# A nanobody against a Streptomyces cupin

The surface this nanobody covered on its target, a cupin domain-containing protein from Streptomyces, was made of several strands, the loops beside them and a stretch near the C-terminus. No assay stands behind this account: every structure and every effect on binding came from a model's prediction.

Target sequence: MTVRKIVLPPGGTTGWHYHPGRLLVVVDQGVLTHTHADLAVETLTAGNCLVEARGAEHAHIGTNLGDTPLVLHAIYFQPSPESPLAVQVAAPVASDRLAE

Starting nanobody: QVQLVESGGGLVQPGGSLRLSCAASGFTFSTYAMNWYRQVPGQGLEWVTSIGTRGTPAYADSVKGRFTVSRDNPKSTVSLQMNSLKPEDTGVYYCMAQKLGLPGARHWGQGTQVTVSS

Here is the predicted structure of the unmutated complex.
């Protein structure tokens, strides 16, 4: 189990990534905009948390669209001590289609 | 009736510029984050940029430094200035509105075609 503090300035992002293991993200300050590979978007305010799915099919990006720093605490449940916390990837191409 | 209408697409040569606009109606524009997505031919949608309710922008790495998003809340519009266009920027560009704090509250436009070709 590994714990990290993540600070995103206004307009900052985590980049697109996935996690080999599960994690819990707690919002300490600000608003997290969390976008999934399937275009699902969640917004979380301070005091809320999110359990992120693991695996390459669950790539996502965290974004700070507010005008104050976003402070997150991430708790990583790595599959092994040698596993990376996150794997950076190119922006995924979502399968969601706009209505015909 | 909620409506998002994109405009400003067209055919442009590599290195050129376009300015897209998205006109919104039927909802309280100032409470929505605004987003641009693009659909690459034969593939799904890719996130391009977002702008918060008070104007803080965020960009995909592939467009940083070339694209600028802005919003005009009194006119209920969001704009995307696209400079130094590349063939890989080709696609249908969609405007999407997402209400903060309500994950199911999103609206999509019908898109505008951007083609970057020699």
């Amino acid at each position: 189990m590994t714990v990290r503090k993540i600070v995103l300035p206004p307009g900052g992002t985590t980049g697109w990534h996935y996690h080999p293991g599960r994690l819990l993200v707690v919002v300490d300050q600000g608003v997290l905009t969390h976008t999934h590979a399937d275009l699902a978007v969640e917004t979380l305010t301070a005091g809320n948390c999110l359990v992120e799915a693991r695996g390459a099919e669950h790539a996502h990006i965290g974004t700070n669209l507010g005008d104050t720093p976003l402070v997150l605490h991430a708790i990583y449940f790595q599959p092994s001590p040698e596993s990376p916390l996150a794997v950076q990837v190119a922006a995924p191409v979502a399968s969601d289609r706009l209505a015909e | 009736q909620v409506q998002l209408v994109e405009s400003g697409g067209g055919l442009v040569q590599p290195g050129g510029s376009l300015r897209l606009s998205c006109a919104a109606s039927g909802f309280t524009f100032s409470t929505y984050a605004m987003n641009w997505y693009r659909q690459v031919p034969g593939q799904g949608l890719e996130w391009v940029t977002s702008i918060g309710t008070r104007g803080t922008p965020a960009y995909a790495d592939s467009v940083k430094g070339r694209f600028t998003v802005s919003r005009d809340n009194p006119k209920s519009t969001v704009s995307l200035q696209m400079n130094s266009l590349k063939p890989e920027d080709t696609g249908v560009y969609y405007c999407m509105a997402q209400k903060l704090g309500l994950p199911g509250a999103r609206h999509w436009g019908q898109g505008t075609q951007v083609t970057v070709s020699s």

Numbering runs sequentially along each chain, with no antibody scheme. The binder's CDR2 loop lay against target Pro10, Gly11 and Leu65 to Asp67, while CDR3 followed the target strand from Leu39 to Thr43. Framework residues met target Leu39, Ile61 and Leu98. Each mutant was made from the incumbent, the best design so far, and compared with it.

## CDR2 at the Gly11 and Leu65 loops

Adding p.Gly52Asn + p.Thr56Met + p.Gly101Val to the binder was predicted to weaken binding. Binder Gly52 had grazed target Leu65. Thr56 had rested on target Pro10, Leu65 and Gly66, hydrogen-bonding to the Gly66 backbone, and the backbone of Gly101 had hydrogen-bonded to target Thr43. The mutant could not be placed reliably, so its contacts were unknown, though methionine lacks threonine's hydrogen-bonding hydroxyl.

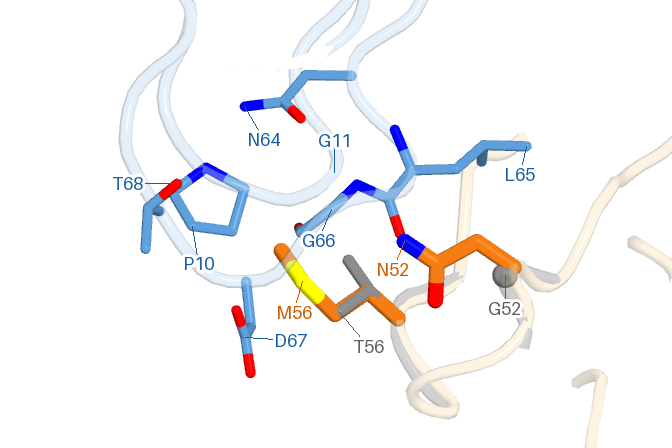
The p.Thr56Met + p.Gly52Asn edits overlaid on the earlier pose near target Pro10, Leu65 and Gly66, with old side chains gray, new ones orange and target residues blue. The close-ups each come from a single predicted structure, whose polar contacts are dashed; a bond that most other predictions lack is treated as absent in the text.

The p.Pro57Leu + p.Ala58Ile + p.Gly101Leu mutant was modelled as binding less strongly than the incumbent. Binder Pro57 had brushed target Gly11, and Ala58 had sat against it. No trustworthy pose emerged. Crowding there, or beside target Thr43 where Gly101 had lain, was a possible cause.

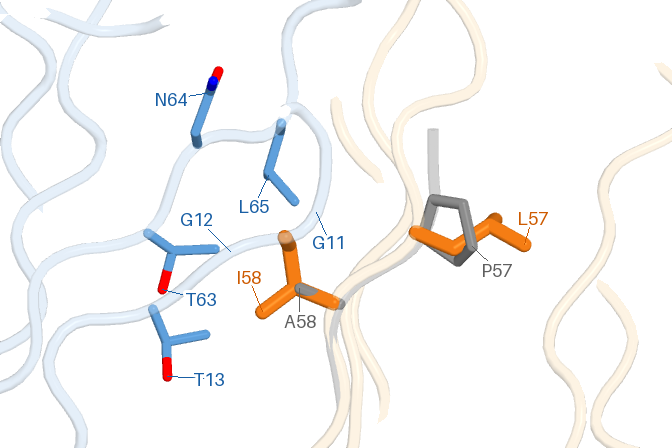
The p.Ala58Ile + p.Pro57Leu edits overlaid on the earlier pose near target Gly11, Thr13 and Thr63.

With p.Ala33Val + p.Ala58Thr, the predicted complex was looser than the incumbent's. Binder Ala33, in CDR1, had only skimmed target Leu65, while Ala58 had met target Gly11. Both edits added a branch close to the backbone, and the pose became uncertain, leaving neither individually accountable.

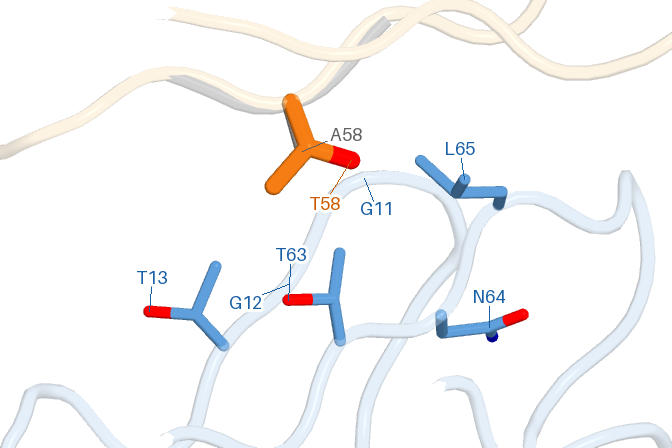
The p.Ala58Thr edit overlaid on the earlier pose near target Gly11, Thr13 and Thr63.

## The margins of CDR2 and CDR3

Introducing p.Pro57Ala + p.Met96Ser + p.Gly104Arg was expected to tighten binding. Binder Ala57 lightly touched target Leu65 as well as Gly11. Ser96 gave up methionine's faint contact with target Val41, and Arg104, like the glycine before it, had no stable partner. Elsewhere, binder Ala58 gained packing on target Thr63, and Tyr94 lost its contact with target Leu98. Removing the proline may have let CDR2 settle differently, but the contacts offered no clear explanation. All three edits were carried forward.

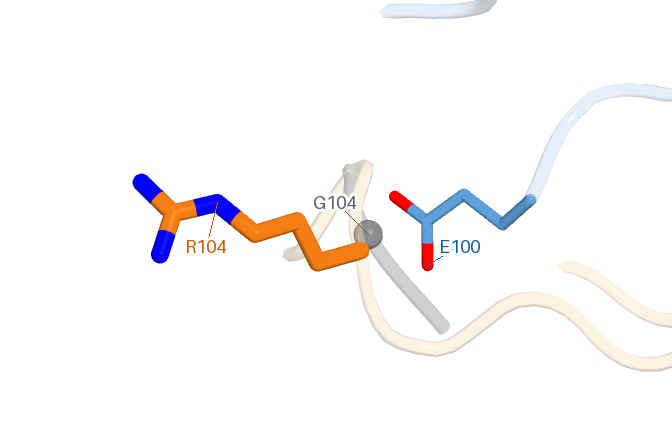
The binder's p.Gly104Arg edit with target Glu100.

The p.Arg54Gly + p.Leu100Ile mutant bound more strongly than the incumbent in the model. The contacts did not account for this: binder position 54, in CDR2, lost its salt bridge to target Asp67, and position 100, in CDR3, traded packing on target Thr43 for glancing contact with Val31 and Thr43. The salt bridge was evidently dispensable, perhaps because exposed charges are nearly as well satisfied by water. This mutant became the incumbent.

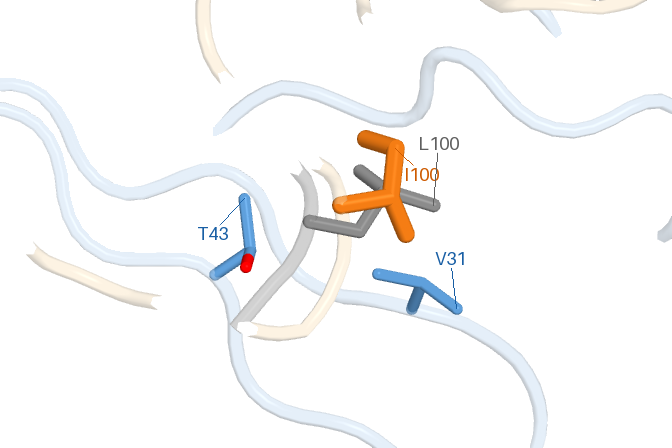
The binder's p.Leu100Ile edit beside target Val31 and Thr43.

## The CDR3 tip and the CDR2 strand

The complex bearing p.Ser50Arg + p.Gly101Thr was computed to be far looser than the incumbent's. Binder Ser50 had been tucked against target Leu65, an unpromising neighbour for a long, charged arginine. Threonine also put a side chain where Gly101 had brought its backbone up to target Thr43. Either edit could explain the lack of a dependable pose.

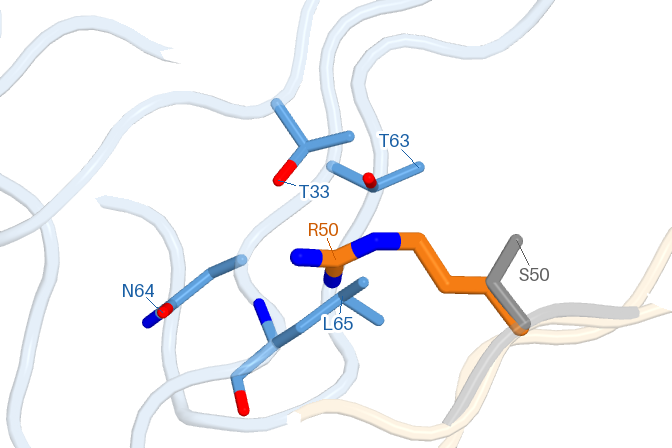
The p.Ser50Arg edit overlaid on the earlier pose near target Thr33, Thr63 and Leu65.

Adding p.Lys99Glu + p.Leu102Asn was predicted to make binding weaker. Both original CDR3 residues had brushed target Thr43, and neither replacement kept a lasting contact, although binder Trp108 gained one with target Ala99. The lost contacts were small, so the charge reversal near target Glu42 or a change in loop shape may also have mattered.

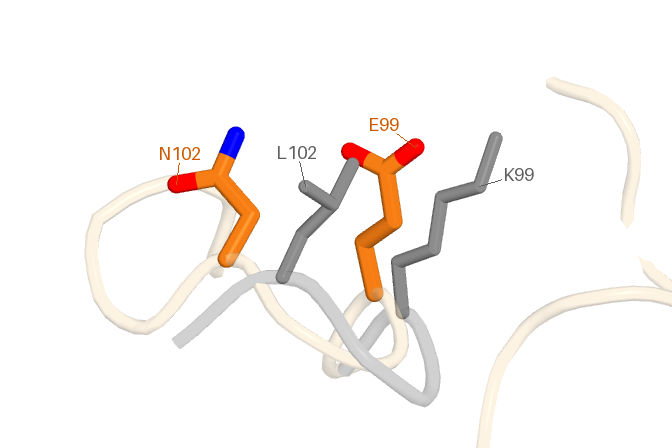
The binder's p.Leu102Asn + p.Lys99Glu edits, with no target residue near enough to draw.

The p.Gly52Tyr + p.Gly101Trp mutant was modelled as binding much less strongly than the incumbent. Aromatic rings replaced the binder glycines beside target Leu65 and Thr43, and no credible placement was found. Glycine permits close approach and unusual backbone angles, and either property might have been needed.

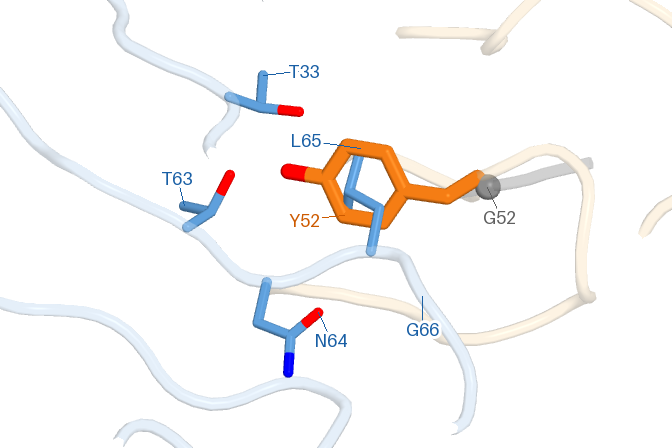
The p.Gly52Tyr edit overlaid on the earlier pose near target Thr33, Thr63 and Leu65.

For p.Gly52Phe + p.Leu102Val, the predicted complex was far looser than the incumbent's. The original binder residues had made only slight contact with target Leu65 and Thr43, respectively, yet the mutant had no settled pose. Gly101 was intact here, which strengthened the suspicion that position 52 tolerated a side chain poorly.

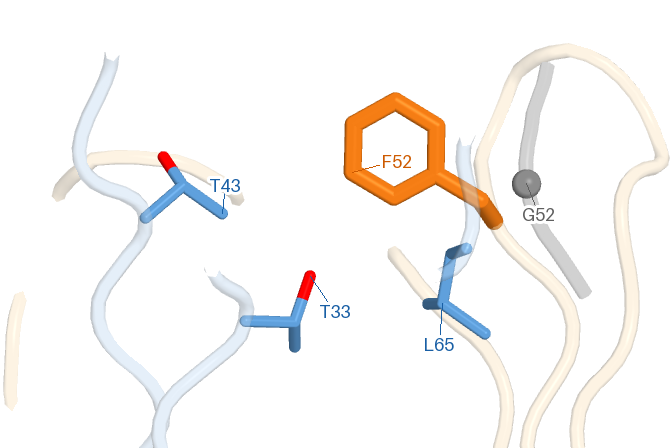
The binder's p.Gly52Phe edit with target Thr33, Thr43 and Leu65.

## The strand from Leu39 to Thr43

Adding p.Ala33Ile + p.Gln98Phe + p.Ala105Asp was expected to strengthen binding. Binder Ile33 packed against target Leu65, which alanine had hardly reached. In CDR3, Phe98 covered target Val41 and Thr43, where glutamine had met only Val41, and Pro103 gained contact with Val41 too. Asp105, like alanine before it, made no persistent contact.

Burying more nonpolar surface was the likely benefit, though the credit could not be divided. The earlier valine at position 33 may have been too short, or offset by its partner edit. These edits joined the incumbent.

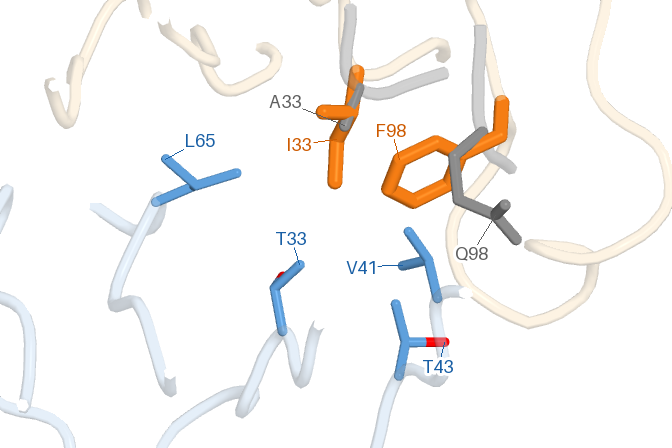
The binder's p.Gln98Phe + p.Ala33Ile edits with target Thr33, Val41, Thr43 and Leu65.

The p.Phe98Glu + p.Arg104Asn + p.Arg106Phe mutant was predicted to bind far less strongly than the incumbent. Binder Phe98 had covered target Val41 and Thr43, Arg104 had by now formed a salt bridge with target Glu42, and Arg106 had hydrogen-bonded to the backbone of target Leu39. The new pose was unreliable. Plausibly, a negative charge suited the nonpolar patch badly, and neither arginine's replacement could do its job.

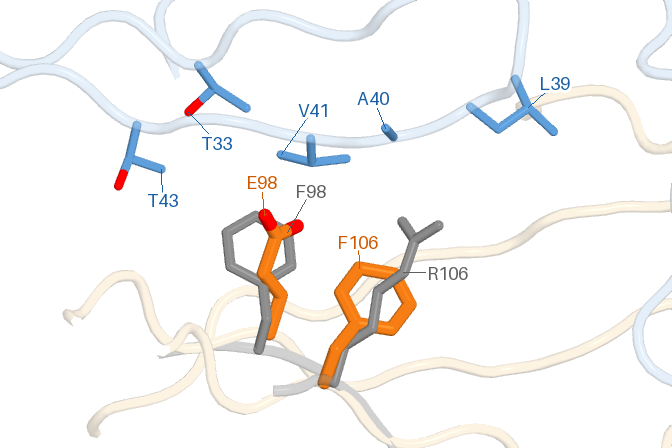
The p.Arg106Phe + p.Phe98Glu edits overlaid on the earlier pose near target Leu39, Val41 and Thr43.

## Around Pro10 and Leu65

The modelled complex with p.Gly52Arg + p.Thr56Phe + p.Gly101Asp was much looser than the incumbent's. Binder Thr56 had kept its packing and its bond to the target Gly66 backbone, and had also hydrogen-bonded to target Asp67. Phenylalanine offered no polar group for these partners, while the glycines beside target Leu65 and Thr43 both became charged. The model could not position this mutant with confidence.

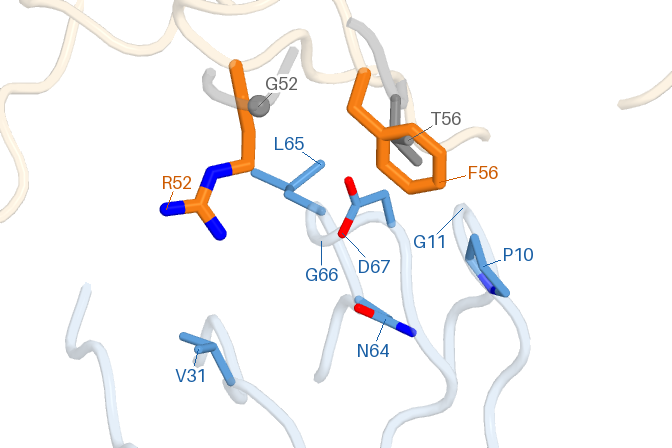
The binder's p.Thr56Phe + p.Gly52Arg edits with target Pro10, Leu65, Gly66 and Asp67.

Introducing p.Thr56Trp + p.Ala58Ser + p.Pro103Ser was computed to weaken binding greatly. Binder Thr56 had nestled among target Pro10, Leu65 and Gly66, Ala58 had lain on target Thr63, and Pro103 had spanned target Val41 to Thr43. With no firm pose, the cause remained open: tryptophan may have been too bulky, or the serines too polar for these packing roles.

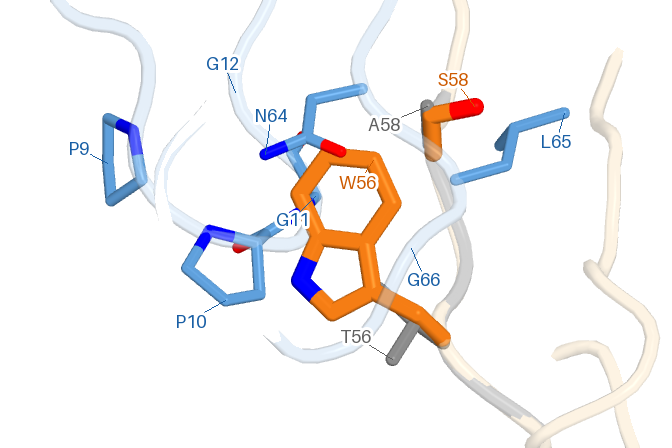
The p.Thr56Trp + p.Ala58Ser edits overlaid on the earlier pose near target Pro10, Gly11 and Leu65.

The p.Gly52Phe + p.Gly54Ser mutant bound far less strongly than the incumbent in the prediction, and its placement was doubtful. The binder glycines had grazed target Leu65 and Asp67, respectively. Since position 54 had accommodated arginine in the starting design, the phenylalanine was the likelier cause.

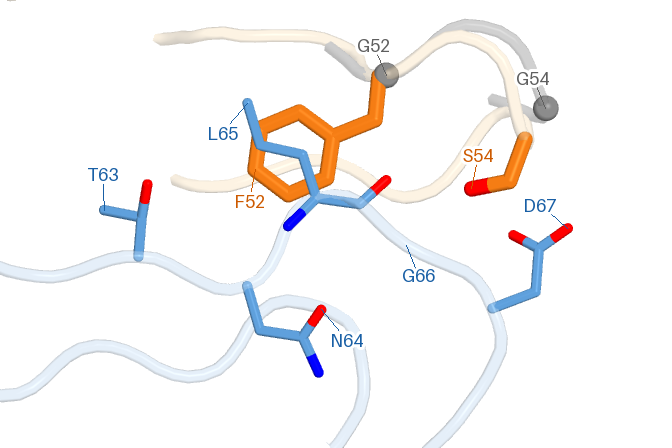
The p.Gly52Phe + p.Gly54Ser edits overlaid on the earlier pose near target Leu65, Gly66 and Asp67.

With p.Ile51Asp + p.Gly52Ile + p.Arg106Leu, the complex was expected to be far looser than the incumbent's. Binder Ile51 and Gly52 had both skimmed target Leu65, and leucine's side chain could not replace the hydrogen bond from Arg106 to the target Leu39 backbone. No convincing pose resulted. Position 51 usually points into a nanobody's core, so aspartate may also have disturbed the fold.

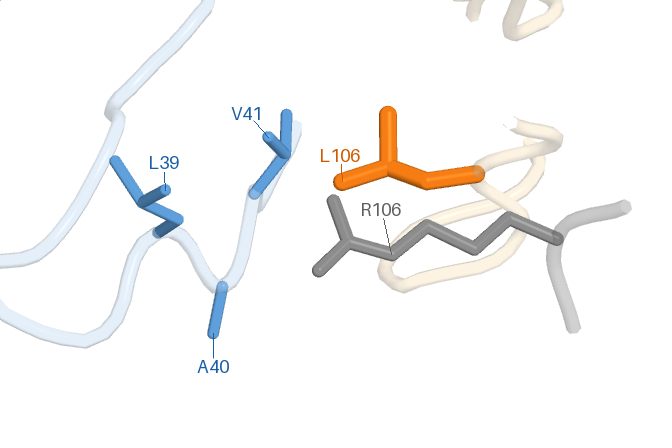
The p.Arg106Leu edit overlaid on the earlier pose near target Leu39, Ala40 and Val41.

Adding p.Thr31Ser + p.Ile33Ala was predicted to make binding much weaker. Binder position 31 had no regular target contact before or after. The binder adopted a different pose, with Ala33 on target Pro10, whereas Ile33 had been on Leu65. Because the other edit was conservative, this suggested that isoleucine helped hold the binder in place.

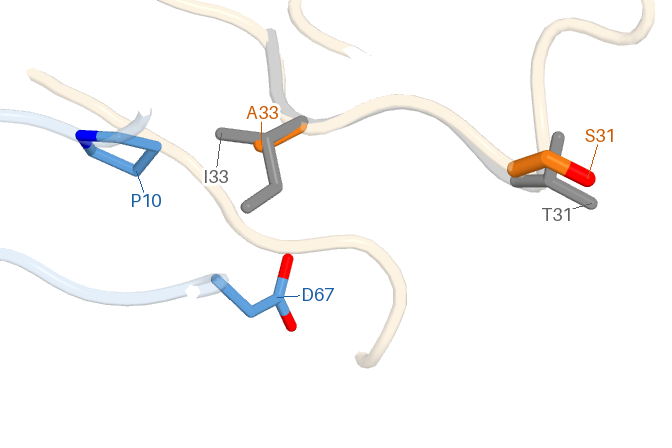
The p.Ile33Ala + p.Thr31Ser edits near target Pro10 and Asp67, with the old binder overlaid on the new pose.

## The interface as a whole

The best design carried p.Ala33Ile + p.Arg54Gly + p.Pro57Ala + p.Met96Ser + p.Gln98Phe + p.Leu100Ile + p.Gly104Arg + p.Ala105Asp. Its interface was confidently modelled, and its predicted binding was far stronger than at the start.

Final nanobody: QVQLVESGGGLVQPGGSLRLSCAASGFTFSTYIMNWYRQVPGQGLEWVTSIGTGGTAAYADSVKGRFTVSRDNPKSTVSLQMNSLKPEDTGVYYCSAFKIGLPRDRHWGQGTQVTVSS

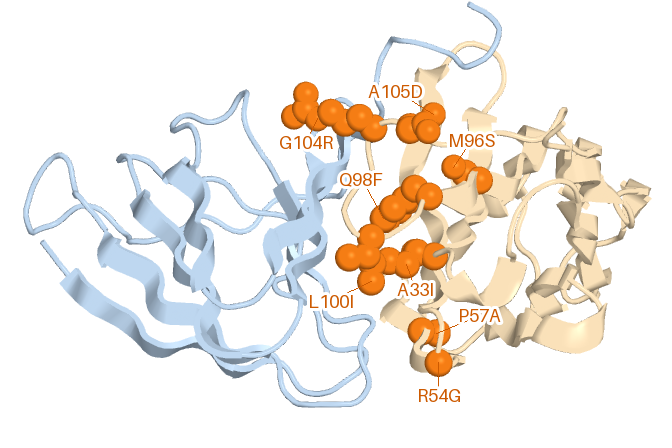
The whole final complex, with the target pale blue, the binder pale orange and side chains that differ from the start as orange spheres.

The predictions favored nonpolar cover for two patches, with binder Ile33 on target Leu65 and binder Phe98 and Pro103 over target Val41 and Thr43. Around these, they favored a small binder Ser50 by target Leu65, Ala58 on target Thr63, and a compact, polar Thr56 hydrogen-bonding to target Gly66 and Asp67. Along the strand, binder Gly101 bonded through its backbone to target Thr43, Arg104 paired with target Glu42, and Arg106 reached the target Leu39 backbone. The unedited framework supplied hydrophobic side chains, Tyr37, Leu45 and Trp108, for target Leu39 and Leu98, plus a backbone hydrogen bond from Leu45 to target Ala94.

No position was tested alone, but every mutant that replaced binder Gly52, Thr56, Ala58, Gly101 or Arg106 fared worse, whereas the salt bridge from binder position 54 could be spared. The predictions therefore favored keeping those five residues, and avoiding any side chain at 52 or 101, bulk at 56, and charge against the nonpolar patches.